# Fitting a nanobody to a helix of an MGMT family protein

The surface this nanobody covers is mostly one helix, where small alanines and an exposed leucine lie beside charged side chains. It belongs to the target, an MGMT family protein from Actinospica.

Target sequence: MTGSTSRPHVAPYVERVLALVRRIPPAKVMTYGDIAEFLEQGTARQVGAAMSGYGSTVPWWRVVNASGRLPENLRGEAAAHYLAEGTPFDLVGERVRLPRCRWDGSA

Starting nanobody: QVQLQESGGGLVQAGGSLRLSCAASGSSISDAVAGWYRQAPGKEREFVAGIRVDETTNYADSVKGRFTISRDNAKNTVYLQMNSLKPEDTAVYYCAVLSRLSGGRGLRSSYYKFYWGQGTQVTVSS

Computed backbone of the complex, before any changes:
């Protein structure tokens, strides 16, 4: 976990994160912590790093922090996705309404 | 800027159909995401349907199979075809568009603006 020699662990982990994110349904979200909990591996911070490095190929707007927010530079584009999918979104607070759209991983 | 004008609302019997139109002016919406929302008396505004630039669509569960969102970029217009209408569909229907701001000011993420129409009333009588 400290680092430079954990290459196989890092690569399979990123694949697990991205695979889960692809499963999040439209109008549902998970937090970074939810993903780490579901996978029983890693931390919210490590999920964030995986998303930052590789998240452009998955529905990244469906992964938010504990406040229901994305990094500031992504919020505008994310709002377009929320409009399209019907994700409950607080326009003023720039956050999804987590209690209404939090996905528990179930089919 | 973008201005949105809804039309096509009215009074209809249960089981009937209406087609709502949302005509955009001021700028093209061909590269914008669009959607329909509705607000019934005493309720919060709720999502009905959304359509992406690539024309993939999403619907609220309560309208799936009955409503169809579409767009005609040549006419700069978004539509909502509403079939098998129920009294529970009675509401003011709002068109919404999220469009990218022209010219991209600064290096910030705030390059998008949300536009709403004024709404059109749909009343479904039993």
């Amino acid at each position: 976990m400290t680092g430079s020699t954990s290459r196989p662990h890092v690569a399979p982990y990123v694949e697990r994160v991205l695979a889960l994110v692809r499963r999040i349904p439209p109008a549902k979200v998970m937090t970074y912590g939810d993903i780490a909990e579901f996978l029983e591996q890693g931390t919210a911070r490590q999920v964030g790093a995986a998303m930052s490095g590789y998240g452009s190929t998955v529905p990244w707007w469906r992964v938010v922090n504990a406040s229901g927010r994305l990094p500031e530079n992504l919020r505008g584009e994310a709002a377009a996705h929320y409009l399209a999918e019907g994700t409950p979104f607080d326009l003023v607070g720039e956050r999804v309404r987590l209690p209404r759209c939090r996905w528990d991983g179930s089919a | 800027q973008v201005q949105l004008q809804e039309s096509g609302g009215g009074l209809v019997q249960a089981g009937g159909s209406l087609r709502l139109s949302c005509a955009a002016s001021g700028s093209s919406i061909s590269d914008a995401v669009a959607g329909w929302y509705r607000q019934a008396p005493g309720k919060e505004r709720e999502f009905v349907a959304g359509i992406r630039v690539d024309e993939t669509t999403n619907y609220a569960d309560s309208v799936k199979g009955r409503f169809t969102i579409s767009r005609d970029n040549a006419k700069n217009t978004v539509y909502l075809q509403m079939n098998s209408l129920k009294p529970e569909d009675t509401a003011v229907y709002y068109c919404a568009v999220l469009s990218r701001l022209s010219g991209g000011r600064g290096l910030r993420s705030s390059y998008y603006k949300f536009y709403w129409g004024q709404g059109t009333q749909v009343t479904v009588s039993s």

Numbering runs sequentially along each chain, without an antibody scheme. Initially, binder Val33, Tyr37, Phe47, Leu98 and Phe114 cover target Ala79, Ala80, Leu83 and Ala84, while binder Arg52 pairs with target Glu85.

All structures and outcomes here are computed predictions, plausible but unmeasured. Each variant adds substitutions to the incumbent, the best design so far, and is compared with it.

## Along the target helix

Problem: How does V33Y/G50H fare against the incumbent?

Solution: It is predicted to fare far worse. Binder Val33 rests on target Ala80, Leu83 and Ala84, and binder Gly50 grazes that last alanine. Two added rings may crowd this spot, and the variant finds no reliable placement.

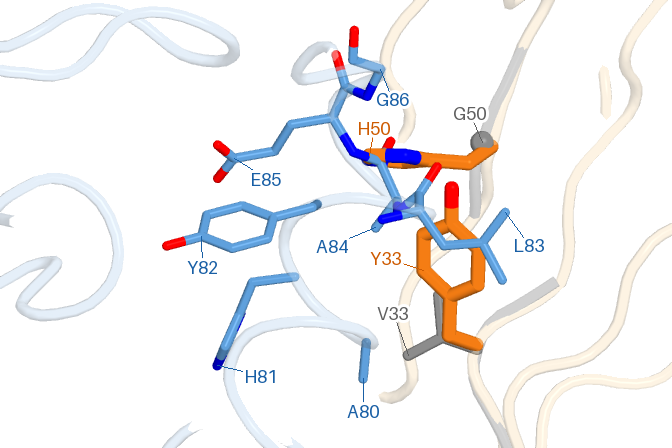
V33Y/G50H overlaid on the earlier pose near target Ala80, Leu83 and Ala84, with old side chains gray, new ones orange and target residues blue. The close-ups each come from a single predicted structure, whose polar contacts are dashed; some don't hold up in repeat predictions, and the text doesn't count them.

Problem: Does the nanobody bind better with V33I/D54S?

Solution: No, it is predicted to bind far worse, with no convincing pose. Binder Asp54 has no steady contact to lose, so isoleucine's extra carbon against the helix is a suspect, though neither substitution is isolated.

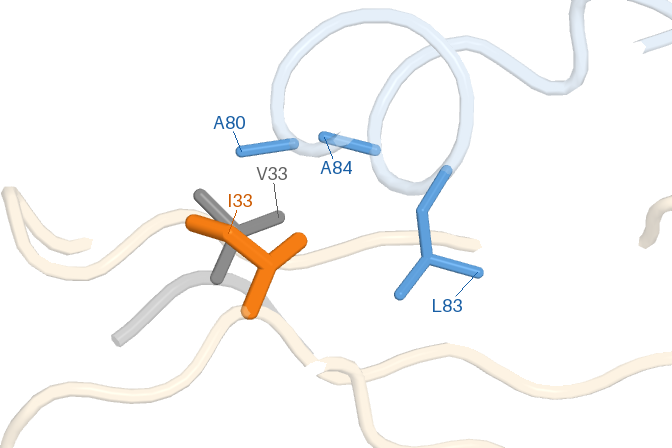
V33I beside target Ala80, Leu83 and Ala84.

Problem: Is R52S/L98I a gain or a loss for binding?

Solution: A predicted loss. Binder Arg52 hydrogen-bonds to target His81 and forms a salt bridge with Glu85, whereas serine only brushes Ala84. Binder Ile98 adds target Leu83 to its alanine contacts, apparently too little compensation.

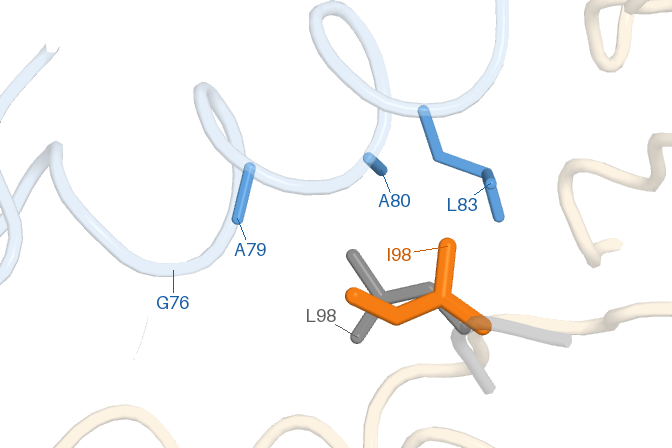
L98I beside target Ala79, Ala80 and Leu83.

Problem: Is N58G an upgrade or a downgrade?

Solution: A modelled downgrade. Binder Asn58 leans on target Glu85; glycine instead makes a backbone-to-backbone hydrogen bond with Ala84. Binder Arg52 also stops packing against target His81, suggesting that asparagine supports its neighbor.

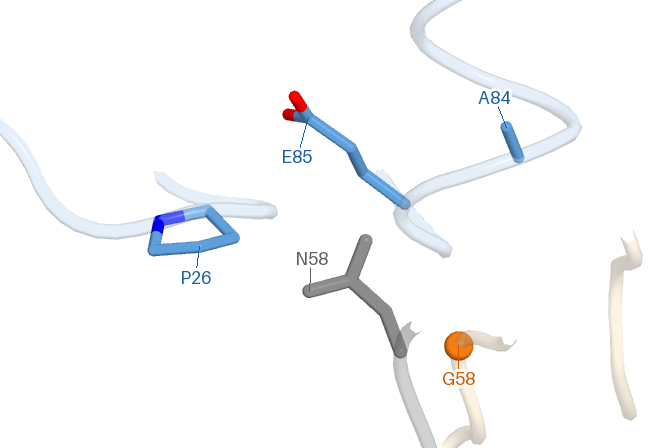
N58G near target Pro26, Ala84 and Glu85.

Problem: Is A96M/Y112R beneficial, detrimental or neutral?

Solution: Strongly detrimental in the prediction, which yields no dependable pose. Binder Ala96 skims target Leu83, and binder Tyr112 lies against target Gly76. Methionine's bulk, the lost ring or the new charge could be responsible.

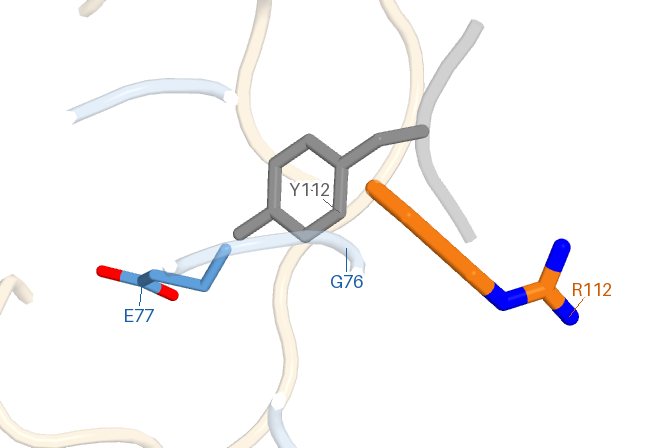
Y112R near target Gly76 and Glu77.

Problem: Does binding get worse or better with G50P/N58S?

Solution: Far worse is the expectation, and placement becomes uncertain. Proline may strain the binder's backbone beside target Ala84, while serine may fall short of target Glu85.

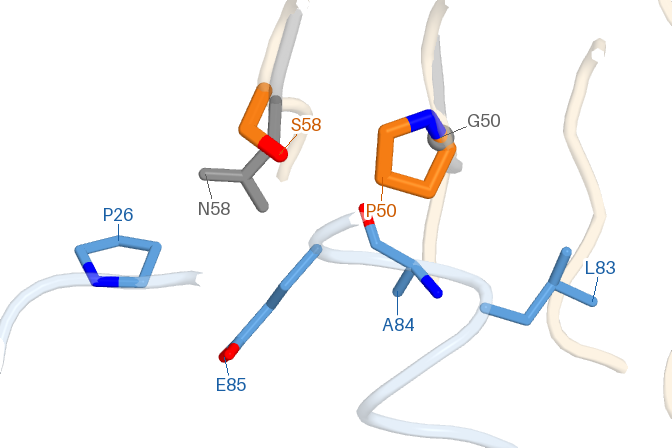
G50P/N58S overlaid on the earlier pose near target Ala84 and Glu85.

## CDR3 and its neighbors on the helix

Problem: How does L98V compare with the incumbent?

Solution: It is predicted to fare better and becomes the incumbent. Binder residue 98 shifts from target Ala79 and Ala80 to Ala80 and Leu83. Binder Ala96 and Phe114 gain packing against target Leu83 and Ala79 respectively, although binder Val33 loses target Ala80. The shorter side chain may let its neighbors settle closer.

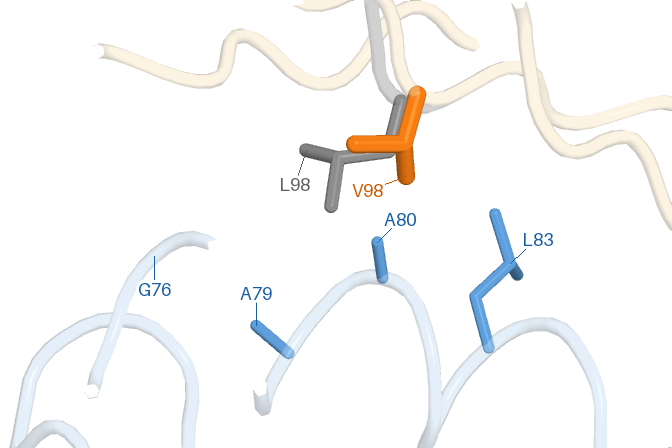
L98V beside target Ala79, Ala80 and Leu83.

Problem: Does Y112H improve binding?

Solution: No, predicted binding is worse. Binder Tyr112 now spans target Gly76, Glu77 and Ala80, but histidine reaches only Gly76. Glycine leaves the helix backbone exposed, and the larger ring probably covers it better.

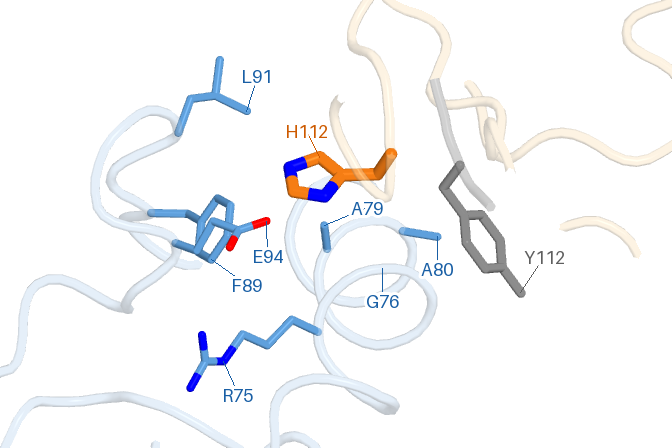
Y112H near target Gly76, Ala79 and Ala80.

Problem: Would you call R52H/V98F a gain or a loss?

Solution: A large computed loss. Binder His52 still touches target His81 and Ala84, but loses the hydrogen bond to His81 and salt bridge to Glu85, plausibly because histidine is shorter and mostly uncharged. Binder Phe98 also gives up target Leu83, so either substitution could matter.

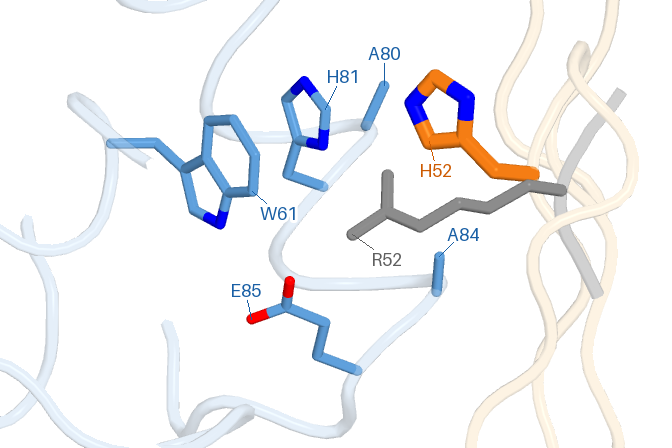
R52H near target His81, Ala84 and Glu85.

Problem: For binding, is F114W an upgrade or a downgrade?

Solution: Neither; it is a predicted sideways move, so binder Phe114 stays. Tryptophan keeps target Ala79 and Leu91 and adds Leu83. Binder Val33 regains target Ala80 while binder Ala96 loses target Leu83, changes that may cancel.

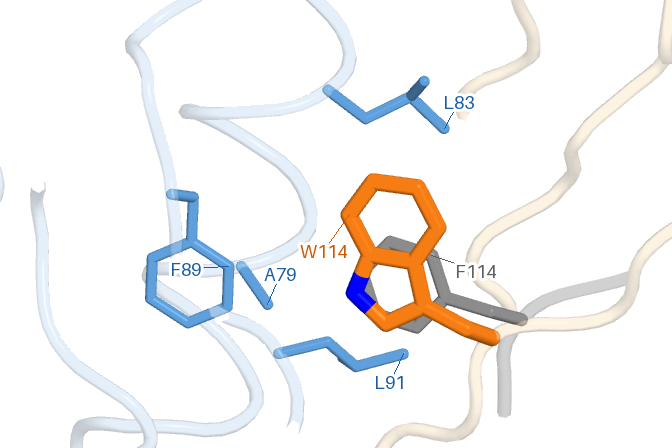
F114W among target Ala79, Leu83, Phe89 and Leu91.

## Around target Leu83 and Ala84

Problem: Which label fits V33T/G106L: beneficial, detrimental or neutral?

Solution: Beneficial, as modelled, and both substitutions carry forward. Binder Thr33, similar to valine in shape but bearing a hydroxyl, holds target Leu83 and Ala84 and recovers Ala80. Binder Arg52 gains packing against target Glu85. Binder residue 106 has no steady contact before or after, but may contribute indirectly.

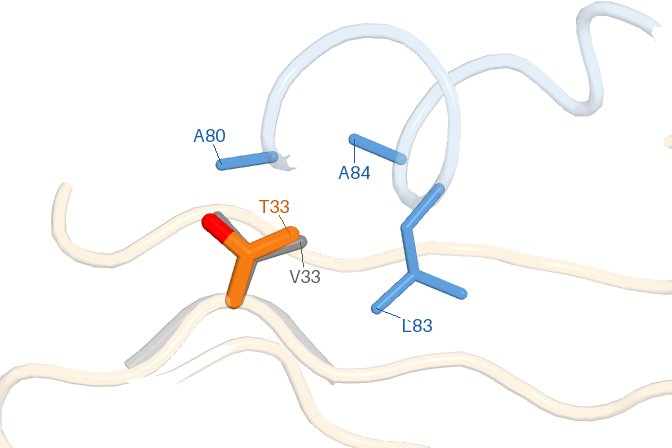
V33T beside target Ala80, Leu83 and Ala84.

Problem: Is binding worse or better with G35N/A96I?

Solution: Far worse, the prediction says. Binder Gly35 only grazes target Leu83; asparagine packs there and hydrogen-bonds to the backbone of Ala84. However, binder Ile96 scarcely reaches that leucine, binder Thr33 and Val98 lose it, and Thr33 also loses target Ala80. Added bulk seems to prop the surfaces apart.

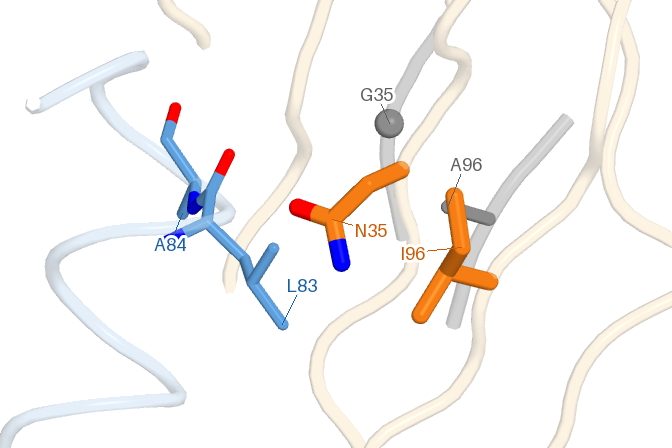
G35N/A96I beside target Leu83 and Ala84.

Problem: How does G50F fare against the incumbent?

Solution: It is predicted to fare far worse, without a trustworthy pose. Binder Gly50 lightly touches target Leu83 and Ala84. This lone substitution suggests that the helix passes too close to admit a ring.

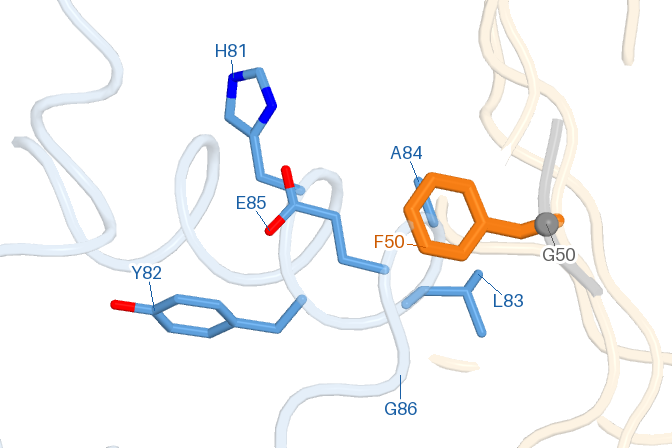
G50F overlaid on the earlier pose near target Leu83, Ala84 and Glu85.

## The binder's loops and the two ends of the helix

Problem: Does the nanobody bind better with A32K/R105S?

Solution: Yes, predicted binding improves, making this the incumbent. Neither position touches the target steadily, before or after, so direct contacts do not explain it. Elsewhere, binder Val98 gains target Ala79, binder Arg100 meets target Gly76, and binder Arg108 forms a salt bridge with target Glu94. CDR3 may have resettled.

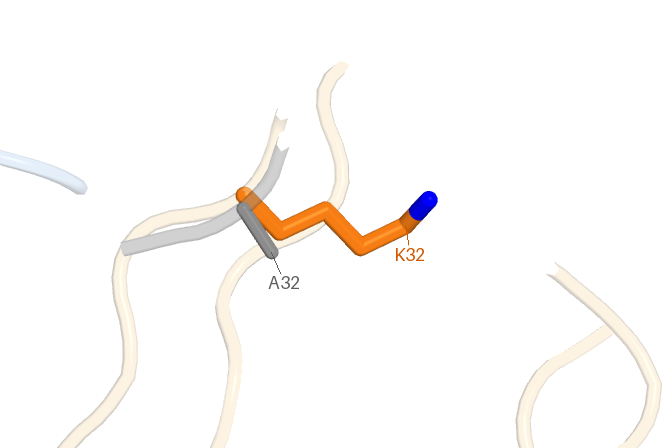
A32K, with no target residue close enough to draw.

Problem: Is T33S/N58Y a gain or a loss?

Solution: A large predicted loss. Binder Ser33 hydrogen-bonds to the backbone of target Ala80 but abandons Leu83 and Ala84. Binder Tyr58 reaches target Pro26 but forfeits asparagine's hydrogen bond to the Ala84 backbone. Binder Arg52 also loses its bond to target His81. The new contacts apparently cannot replace the old.

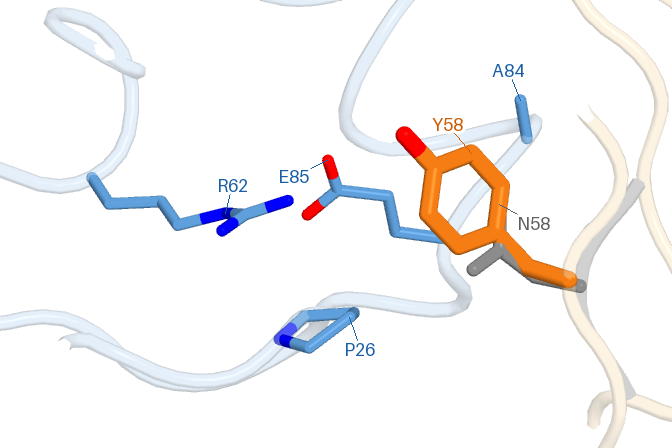
N58Y near target Pro26, Arg62, Ala84 and Glu85.

Problem: Is G50M/S109T an upgrade or a downgrade?

Solution: A steep modelled downgrade, with no credible placement. Methionine probably crowds target Leu83 and Ala84, consistent with the other replacements of binder Gly50. Disturbing binder Ser109, which rests against target Asn73, could also contribute.

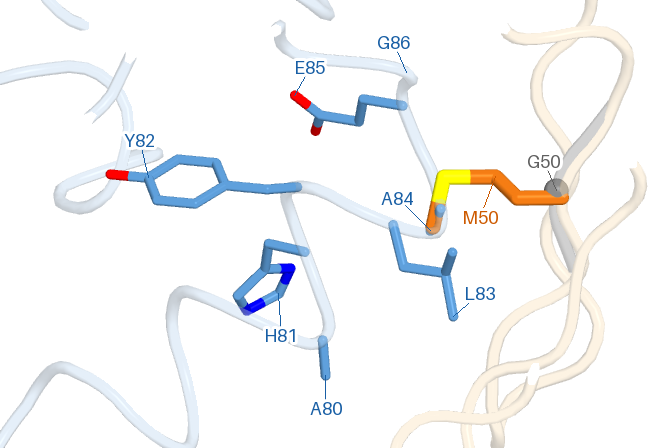
G50M overlaid on the earlier pose near target Leu83, Ala84 and Glu85.

## The whole interface

The best design carries A32K/V33T/L98V/R105S/G106L. It is predicted to bind far better than the starting nanobody, with a confidently modelled interface.

Final sequence: QVQLQESGGGLVQAGGSLRLSCAASGSSISDKTAGWYRQAPGKEREFVAGIRVDETTNYADSVKGRFTISRDNAKNTVYLQMNSLKPEDTAVYYCAVVSRLSGGSLLRSSYYKFYWGQGTQVTVSS

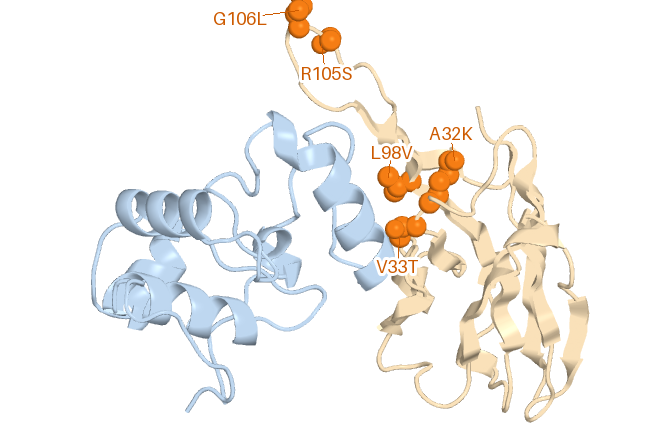
The final complex, with the target pale blue, the binder pale orange and side chains that differ from the start as orange spheres.

The predictions favor compact side chains against target Ala79, Ala80, Leu83 and Ala84: valine at binder position 98 and, on evidence from paired substitutions, threonine at 33, glycine at 35 and alanine at 96. Binder position 50 appears to need glycine, since every variant replacing it fares far worse.

Around that center, they favor binder Arg52, long and charged enough to engage target His81 and Glu85, and binder Asn58, which bonds to the backbone of target Ala84. Aromatic rings suit the flank, with tyrosine preferred to histidine at binder 112, and phenylalanine or tryptophan serving about equally at 114.

They argue against adding bulk over the helix center, shortening binder Arg52, or buying a new hydrogen bond at the cost of packing around target Leu83.